# Exploring a nanobody interface with acyl-CoA-binding protein

The target is acyl-CoA-binding protein (ACBP). Its site is mostly helical, mixing aliphatic and aromatic side chains with polar and positively charged ones.

Target sequence: MSDLQARFDQAQLDVKGLSERPSNMTLLRLYALFKQGSDGDAHGDKPGFTDIVGRYKYEAWEGLKGTSQDDARQKYIELVEELKSGATT

Starting nanobody (VHH) binder: QWQLVESGGGLVQAGGSLRLSCTASGFTVSDLPTGWYRQTAGNEREWVAFINSGGRTIYADSVKGRFTISRDNAKNTVYLQMNSLKPEDTAVYYCATIRLDVGPDPSGSFYWGQGTPVTVSS

Folding the sequences together gives this model.
């Protein structure tokens, strides 16, 4: 378990050092996987209409409802590795 | 190299109609939420309408029933149809989308067009 958590933590650092900016859709997916891996299913009040950024992010996190934290962490790590290798944007 | 270009503004009499366009380049407009905002001199920008990537629309109370936001994916363009215009609708109208920062929990910022002025005379 500490290996998955350690890899998840390292991937979060690695994303900050990417040589090219990922697309907005990829950044949103990274955020959703990060939140699902860290906090589980989306909870709390959905951001209001004037918080357009917050709503955009919350809806992406909400879309992963039912994904286990371990699965989300693993998918986050895999996506970051694809970005580092240039296999995706 | 993202660009948002608003057009369609002008002078119109109260009770009239205008359609604003917001054409995107450098990204696919349907991948992102798009909002219309408006601003009068000396005031903060006021949110008007929002369309999300799935096509769901939301309006400020002040414009419900009079304004309609829509999207034409083939033209990479978002529209604001403004009917039953009032002098209070006079403003510079901006379209905006969201640009996320890089990081695991990114902040986002608005990416704005240059605006199109609308004047509604009484």
């Amino acid at each position: 378990m500490s290996d998955l958590q350690a890899r998840f933590d390292q991937a979060q650092l690695d994303v900050k050092g990417l040589s090219e900016r990922p697309s907005n859709m990829t950044l949103l997916r990274l955020y959703a996987l990060f939140k699902q891996g860290s906090d589980g299913d989306a909870h709390g009040d959905k951001p209001g209409f004037t918080d357009i950024v917050g709503r955009y992010k919350y809806e992406a996190w909400e879309g992963l409802k039912g994904t286990s934290q371990d699965d989300a962490r693993q998918k986050y790590i895999e996506l970051v590795e694809e970005l580092k290798s240039g296999a995706t944007t | 190299q993202w660009q948002l270009v608003e057009s369609g503004g002008g002078l119109v009499q109260a009770g009239g109609s205008l359609r604003l366009s917001c054409t995107a380049s450098g990204f696919t407009v349907s991948d992102l939420p798009t909002g219309w905002y408006r601003q009068t001199a000396g005031n903060e920008r006021e949110w008007v309408a929002f369309i999300n990537s799935g096509g769901r629309t939301i309006y400020a109370d002040s414009v419900k029933g009079r304004f309609t936001i829509s999207r034409d994916n083939a033209k990479n363009t978002v529209y604001l149809q403004m009917n039953s215009l009032k002098p209070e609708d006079t403003a510079v109208y901006y379209c905006a989308t969201i640009r996320l920062d890089v990081g695991p929990d990114p902040s986002g910022s608005f990416y704005w067009g240059q605006g199109t002025p609308v004047t509604v005379s009484s």

Every structure and outcome here is computed rather than measured, so read each binding effect as a prediction. Numbering is sequential along each chain, not by an antibody scheme. Each trial makes a change to the baseline, the best binder so far.

## Trial 1: Leu100Val

In CDR3, binder Leu100 rests against target Leu27, Leu28 and Tyr56, with backbone hydrogen bonds to Arg21 and Asn24. Is the effect of Leu100Val on affinity positive, negative or null?

Prediction: Strongly negative. No reliable bound arrangement emerges. Valine, shorter and branched nearer the backbone, may fail to fill this hydrophobic patch.

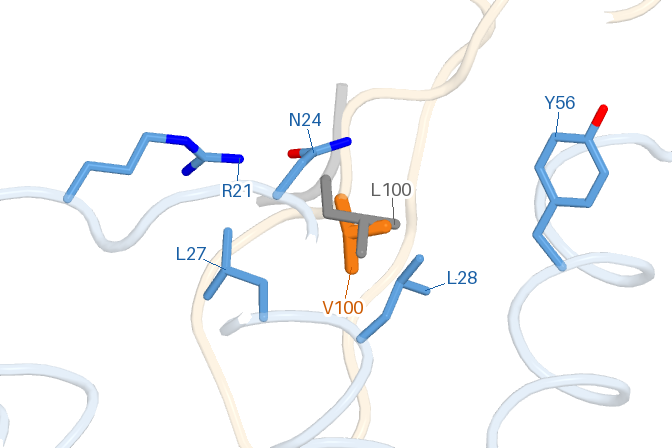
Leu100Val, with the old side chain gray, the new one orange, and target Arg21, Asn24, Leu27, Leu28 and Tyr56 blue. Throughout, dashed lines are the polar contacts of just the one model drawn; the discussion ignores those that don't recur across predictions.

## Trial 2: Leu100Asn

Suppose asparagine replaces the same leucine against target Leu27, Leu28 and Tyr56. What happens to binding?

Prediction: It probably weakens greatly. Again the binder's placement is uncertain. Asparagine approaches leucine in size, but its polar amide likely suits these greasy neighbors poorly.

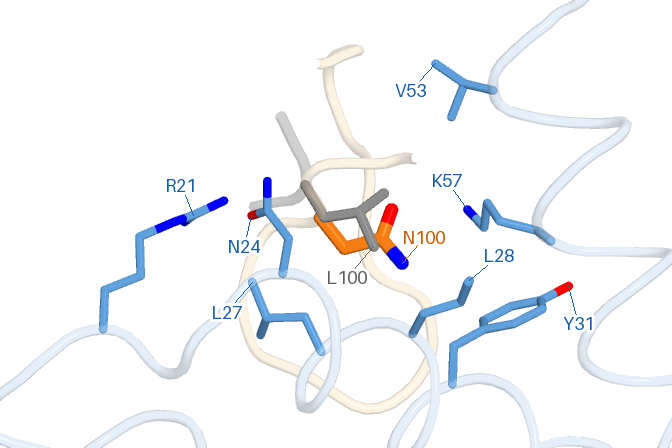
Leu100Asn among target residues including Leu27, Leu28 and Tyr31.

## Trial 3: Asp101Pro

Binder Asp101, in CDR3, only grazes target Leu27. How would you characterize binding with proline here?

Prediction: Impaired. Proline also grazes Leu27. Despite new contacts elsewhere, binder Asp105 loses its contact with target Tyr31 and its salt bridge to Lys57, suggesting that proline shifts the loop.

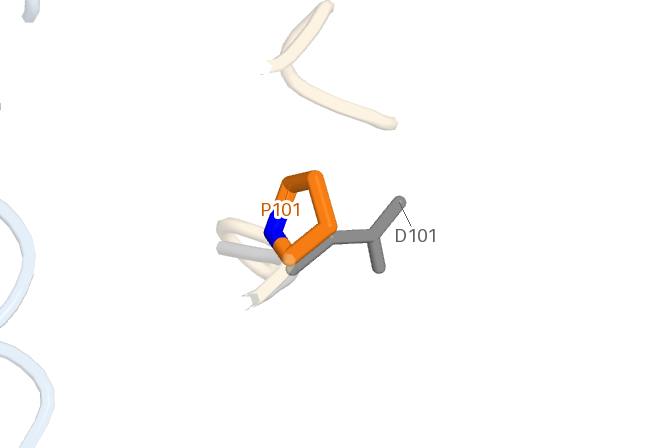
Asp101Pro, with no target residue near enough to draw.

## Trial 4: Asp105Tyr

In CDR3, binder Asp105 touches target Tyr31 and Phe34 and forms a salt bridge with Lys57. Does tyrosine compromise binding?

Prediction: No, binding stays about the same, and the baseline stands. Tyrosine keeps only Phe34. Binder Pro104 leaves target Phe34 but gains a backbone hydrogen bond to Tyr76, while binder Val102 reaches target Pro22. Such gains may offset the losses.

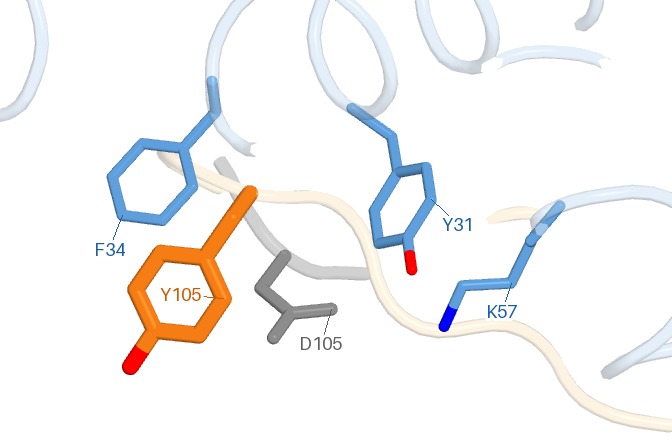
Asp105Tyr beside target Tyr31, Phe34 and Lys57.

## Trial 5: Ile98Trp

Binder Ile98, in CDR3, lies against target Ile52, Val53 and Tyr56, with a backbone hydrogen bond to Asn24. Could you say whether tryptophan is a favorable change?

Prediction: No, unfavorable. Tryptophan keeps the packing and adds target Leu28, but loses the hydrogen bond. Its bulk may displace the backbone.

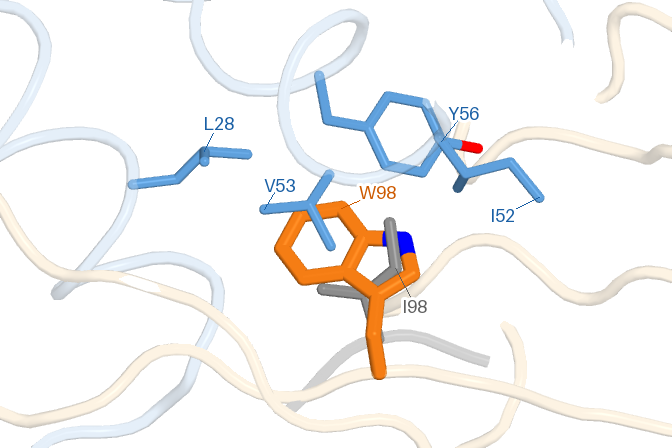
Ile98Trp with target Leu28, Ile52, Val53 and Tyr56.

## Trial 6: Asp101Ile

Isoleucine puts a hydrophobic side chain where binder Asp101 skims target Leu27. Can you order this change without worrying about losing binding?

Prediction: No, binding likely drops. Isoleucine finds no steady partner, and binder Arg99 loses its packing against target Arg21, though other contacts form. Since proline also fares worse, aspartate may help through loop shape or its solvent-friendly charge.

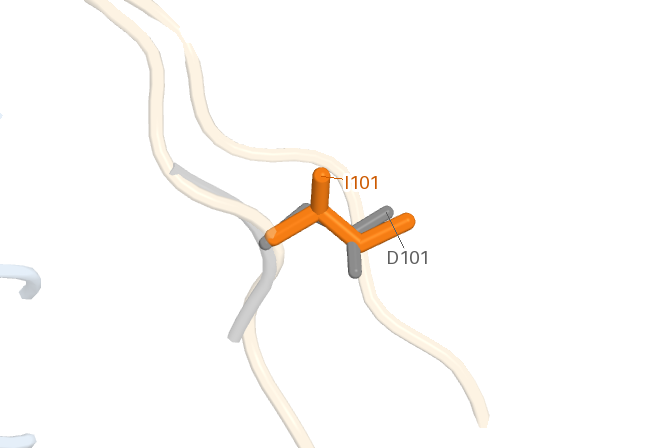
Asp101Ile, with no target residue within drawing range.

## Trial 7: Asp105Asn

Asparagine keeps roughly the shape of binder Asp105, which touches target Tyr31 and Phe34, but removes the charge paired with Lys57. Is the effect on affinity positive, negative or null?

Prediction: Positive, and the change joins the baseline. Like tyrosine, asparagine keeps only Phe34, while binder Val102 reaches target Pro22 and binder Pro104 trades target Phe34 for a backbone hydrogen bond to Tyr76. Binder Pro106 also gains target Leu27. Tyrosine removes the charge without benefit, so a compact, neutral side chain may let the loop settle better.

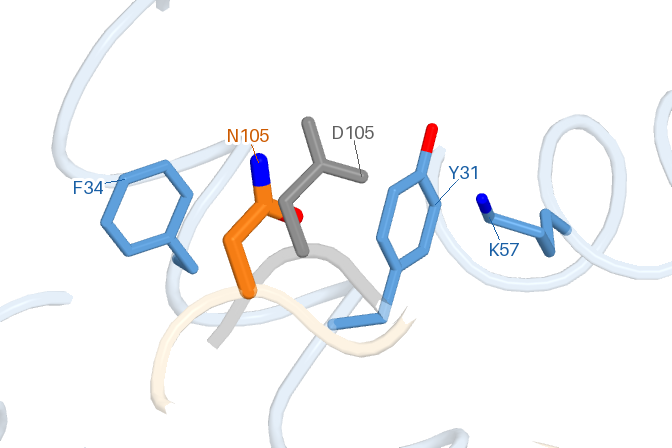
Asp105Asn beside target Tyr31, Phe34 and Lys57.

## Trial 8: Ile98Leu

Suppose binder Ile98, against target Ile52, Val53 and Tyr56, becomes its isomer leucine. What happens to binding?

Prediction: It probably weakens. Leucine loses Ile52, and binder positions 98 and 100 both lose their backbone hydrogen bonds to target Asn24. Together with the tryptophan result, this suggests that isoleucine's shape matters beyond its hydrophobicity.

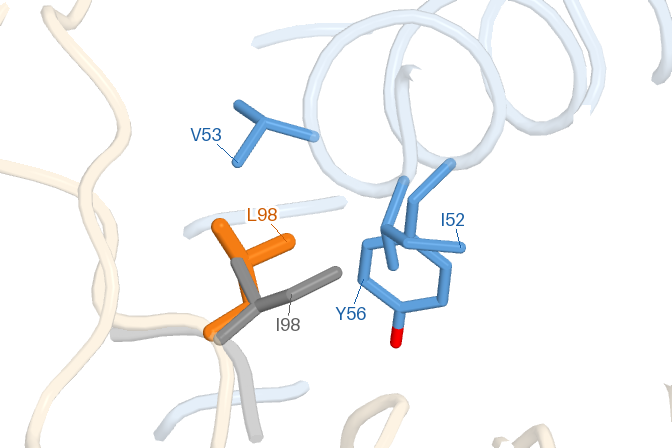
Ile98Leu with target Ile52, Val53 and Tyr56.

## Trial 9: Pro104Phe

In CDR3, binder Pro104 meets target Gln12 and Lys16 and makes a backbone hydrogen bond to Tyr76. How would you characterize binding with phenylalanine here?

Prediction: Severely impaired. The new ring adds target Phe34, but the hydrogen bond disappears, and binder Leu100 and Pro106 lose some packing. Proline's rigidity probably helps position the loop.

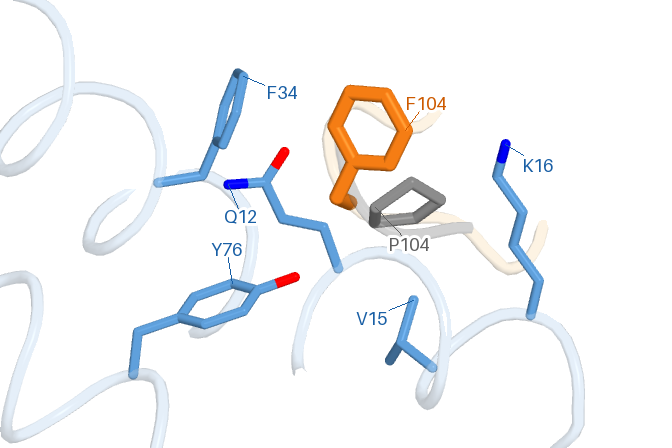
Pro104Phe with target Gln12, Val15, Lys16, Phe34 and Tyr76.

## Trial 10: Leu100Thr

Binder Leu100 now nestles among target Asn24, Leu27, Leu28, Tyr56 and Lys57. Does threonine compromise binding?

Prediction: Yes, severely. The complex cannot be modeled with confidence. Threonine, valine and asparagine all lack leucine's hydrophobic reach, which this patch appears to need.

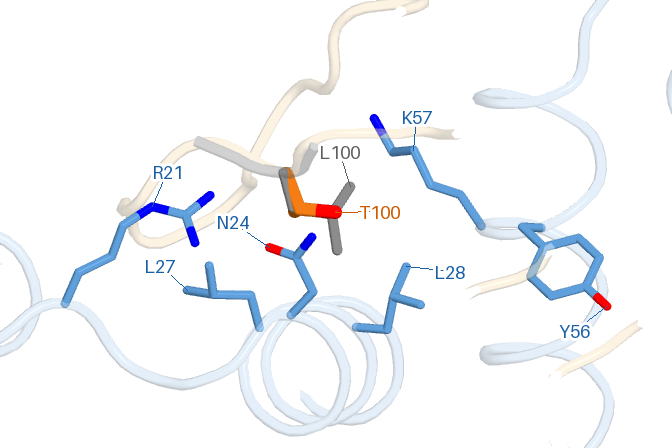
Leu100Thr among target residues including Leu27, Leu28 and Tyr56.

## Trial 11: Pro106Met

Binder Pro106, in CDR3, contacts target Leu27, Leu30 and Tyr31, with a backbone hydrogen bond to Lys57. Would you call methionine a favorable change?

Prediction: No, highly unfavorable. Methionine keeps all but Leu30, yet binder Leu100 loses target Asn24 and Tyr56, and gains elsewhere do not compensate. Removing proline's constraint may unsettle the rest of CDR3.

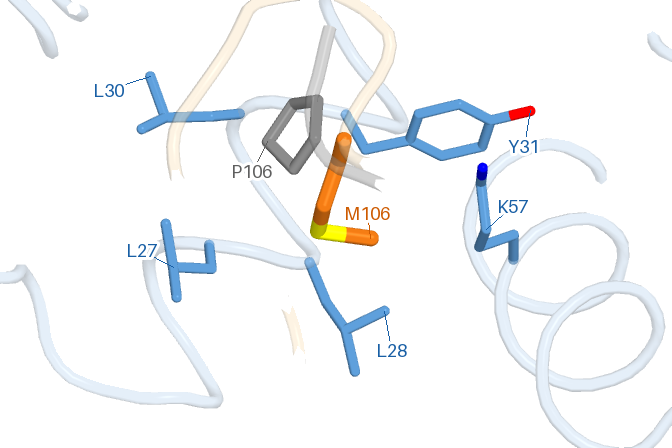
Pro106Met with target Leu27, Leu28, Leu30, Tyr31 and Lys57.

## Trial 12: Gly108Phe

In CDR3, binder Gly108 only brushes target Val53 and Lys57. Can you order phenylalanine here without worrying about losing binding?

Prediction: Yes, binding should improve, and the change enters the baseline. The ring contacts target Leu28, Tyr31, Val53, Tyr56 and Lys57. Filling this largely hydrophobic space apparently outweighs contacts lost by binder Ile98 and Arg99, including the former's hydrogen bond to target Asn24.

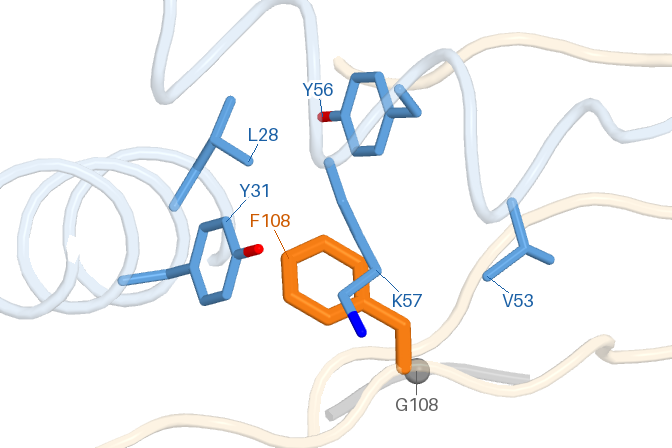
Gly108Phe with target Leu28, Tyr31, Val53, Tyr56 and Lys57.

## Trial 13: Pro104Leu

Binder Pro104 still touches target Gln12 and Lys16 and hydrogen-bonds to Tyr76. Is leucine's effect on affinity positive, negative or null?

Prediction: Negative. Leucine keeps only a glancing contact with Lys16. As with phenylalanine, the Tyr76 bond vanishes, consistent with proline holding the backbone in place.

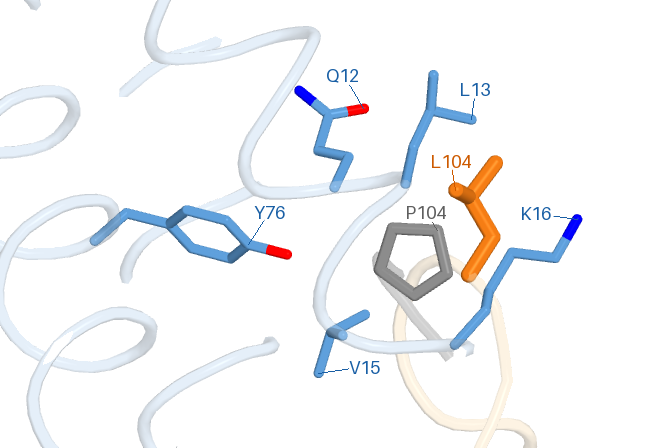
Pro104Leu near target residues including Gln12, Lys16 and Tyr76.

## Trial 14: Phe108Val

Suppose valine replaces binder Phe108 amid target Leu28, Tyr31, Val53, Tyr56 and Lys57. What happens to binding?

Prediction: It probably weakens sharply. Valine reaches only Val53 and Lys57, and binder Leu32 loses target Tyr56. A small hydrophobic group seems unable to span the space that the ring fills.

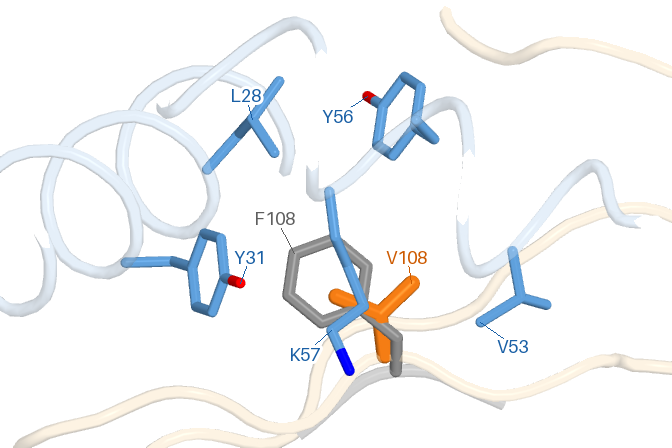
Phe108Val with target Leu28, Tyr31, Val53, Tyr56 and Lys57.

## Trial 15: Phe110His

Binder Phe110, in CDR3, leans on target Ile52 and Val53. Does histidine compromise binding?

Prediction: No, binding is about the same, and the baseline keeps phenylalanine. Histidine holds both contacts, suggesting that a smaller, more polar ring suffices here.

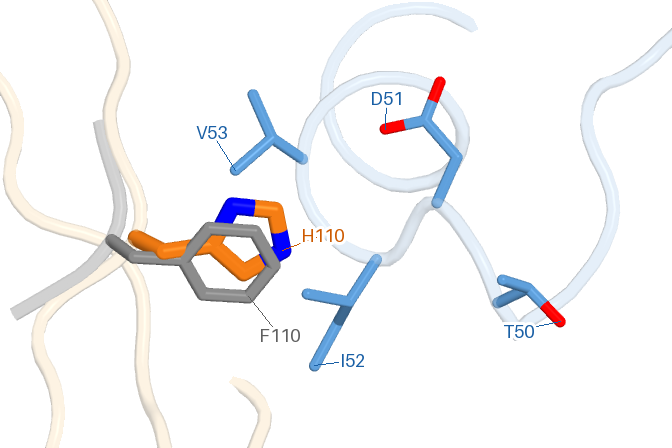
Phe110His with target Thr50, Asp51, Ile52 and Val53.

## Trial 16: Leu32Thr

In CDR1, binder Leu32 touches target Asn24 and Tyr56. Could you say whether threonine is a favorable change?

Prediction: Yes, favorable, and it joins the baseline. Threonine keeps only Tyr56, but binder Ile98 regains target Ile52 and its backbone hydrogen bond to Asn24, while binder Arg99 again meets target Arg21. The smaller side chain may give CDR3 room to settle.

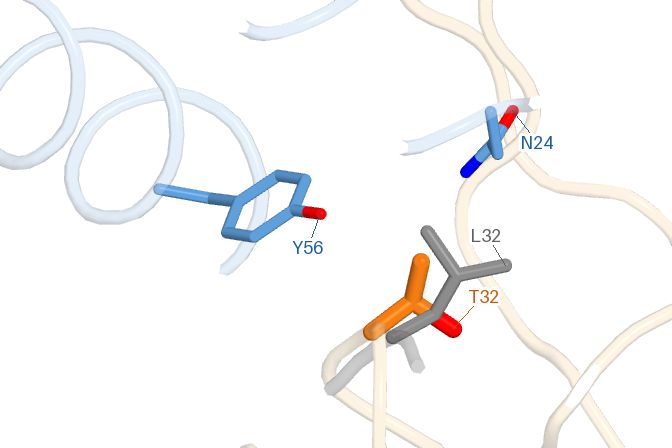
Leu32Thr beside target Asn24 and Tyr56.

## The resulting design

The best design carries Leu32Thr/Asp105Asn/Gly108Phe. It is predicted to bind far better than the start, with a confidently modeled interface.

Final sequence: QWQLVESGGGLVQAGGSLRLSCTASGFTVSDTPTGWYRQTAGNEREWVAFINSGGRTIYADSVKGRFTISRDNAKNTVYLQMNSLKPEDTAVYYCATIRLDVGPNPSFSFYWGQGTPVTVSS

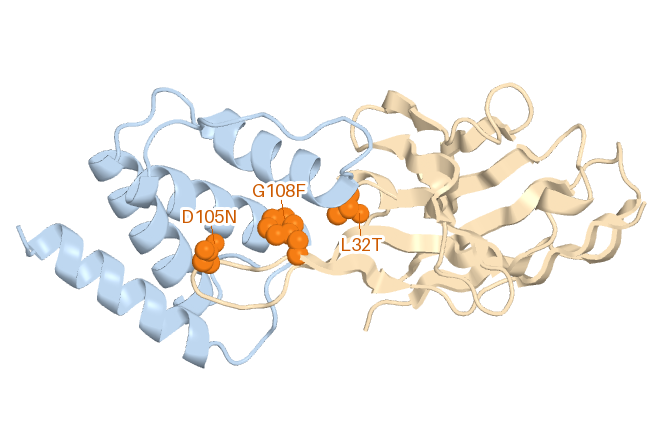
The final complex, with the target pale blue, the binder pale orange, and the side chains of Leu32Thr/Asp105Asn/Gly108Phe as orange spheres.

## What this target wants from a binder

The predictions favor an interface carried by well-fitted hydrophobic side chains in CDR3. Binder Leu100 covers target Leu27 and Leu28, while binder Ile98 fits target Ile52, Val53 and Tyr56. A large ring at binder position 108 bridges these two patches. Binder prolines 104 and 106 appear to shape the loop, which makes backbone hydrogen bonds to target Arg21, Asn24 and Tyr76.

Around that core, the models prefer a binder with neutral asparagine at 105, compact threonine at 32 and aspartate at 101, and they accept phenylalanine or histidine at 110. They disfavor shorter or polar residues at 100, bulkier or differently branched ones at 98, a small side chain at 108, and replacing either proline. Judge each change by its effect on the whole loop, since a residue can lose contacts of its own while predicted binding improves.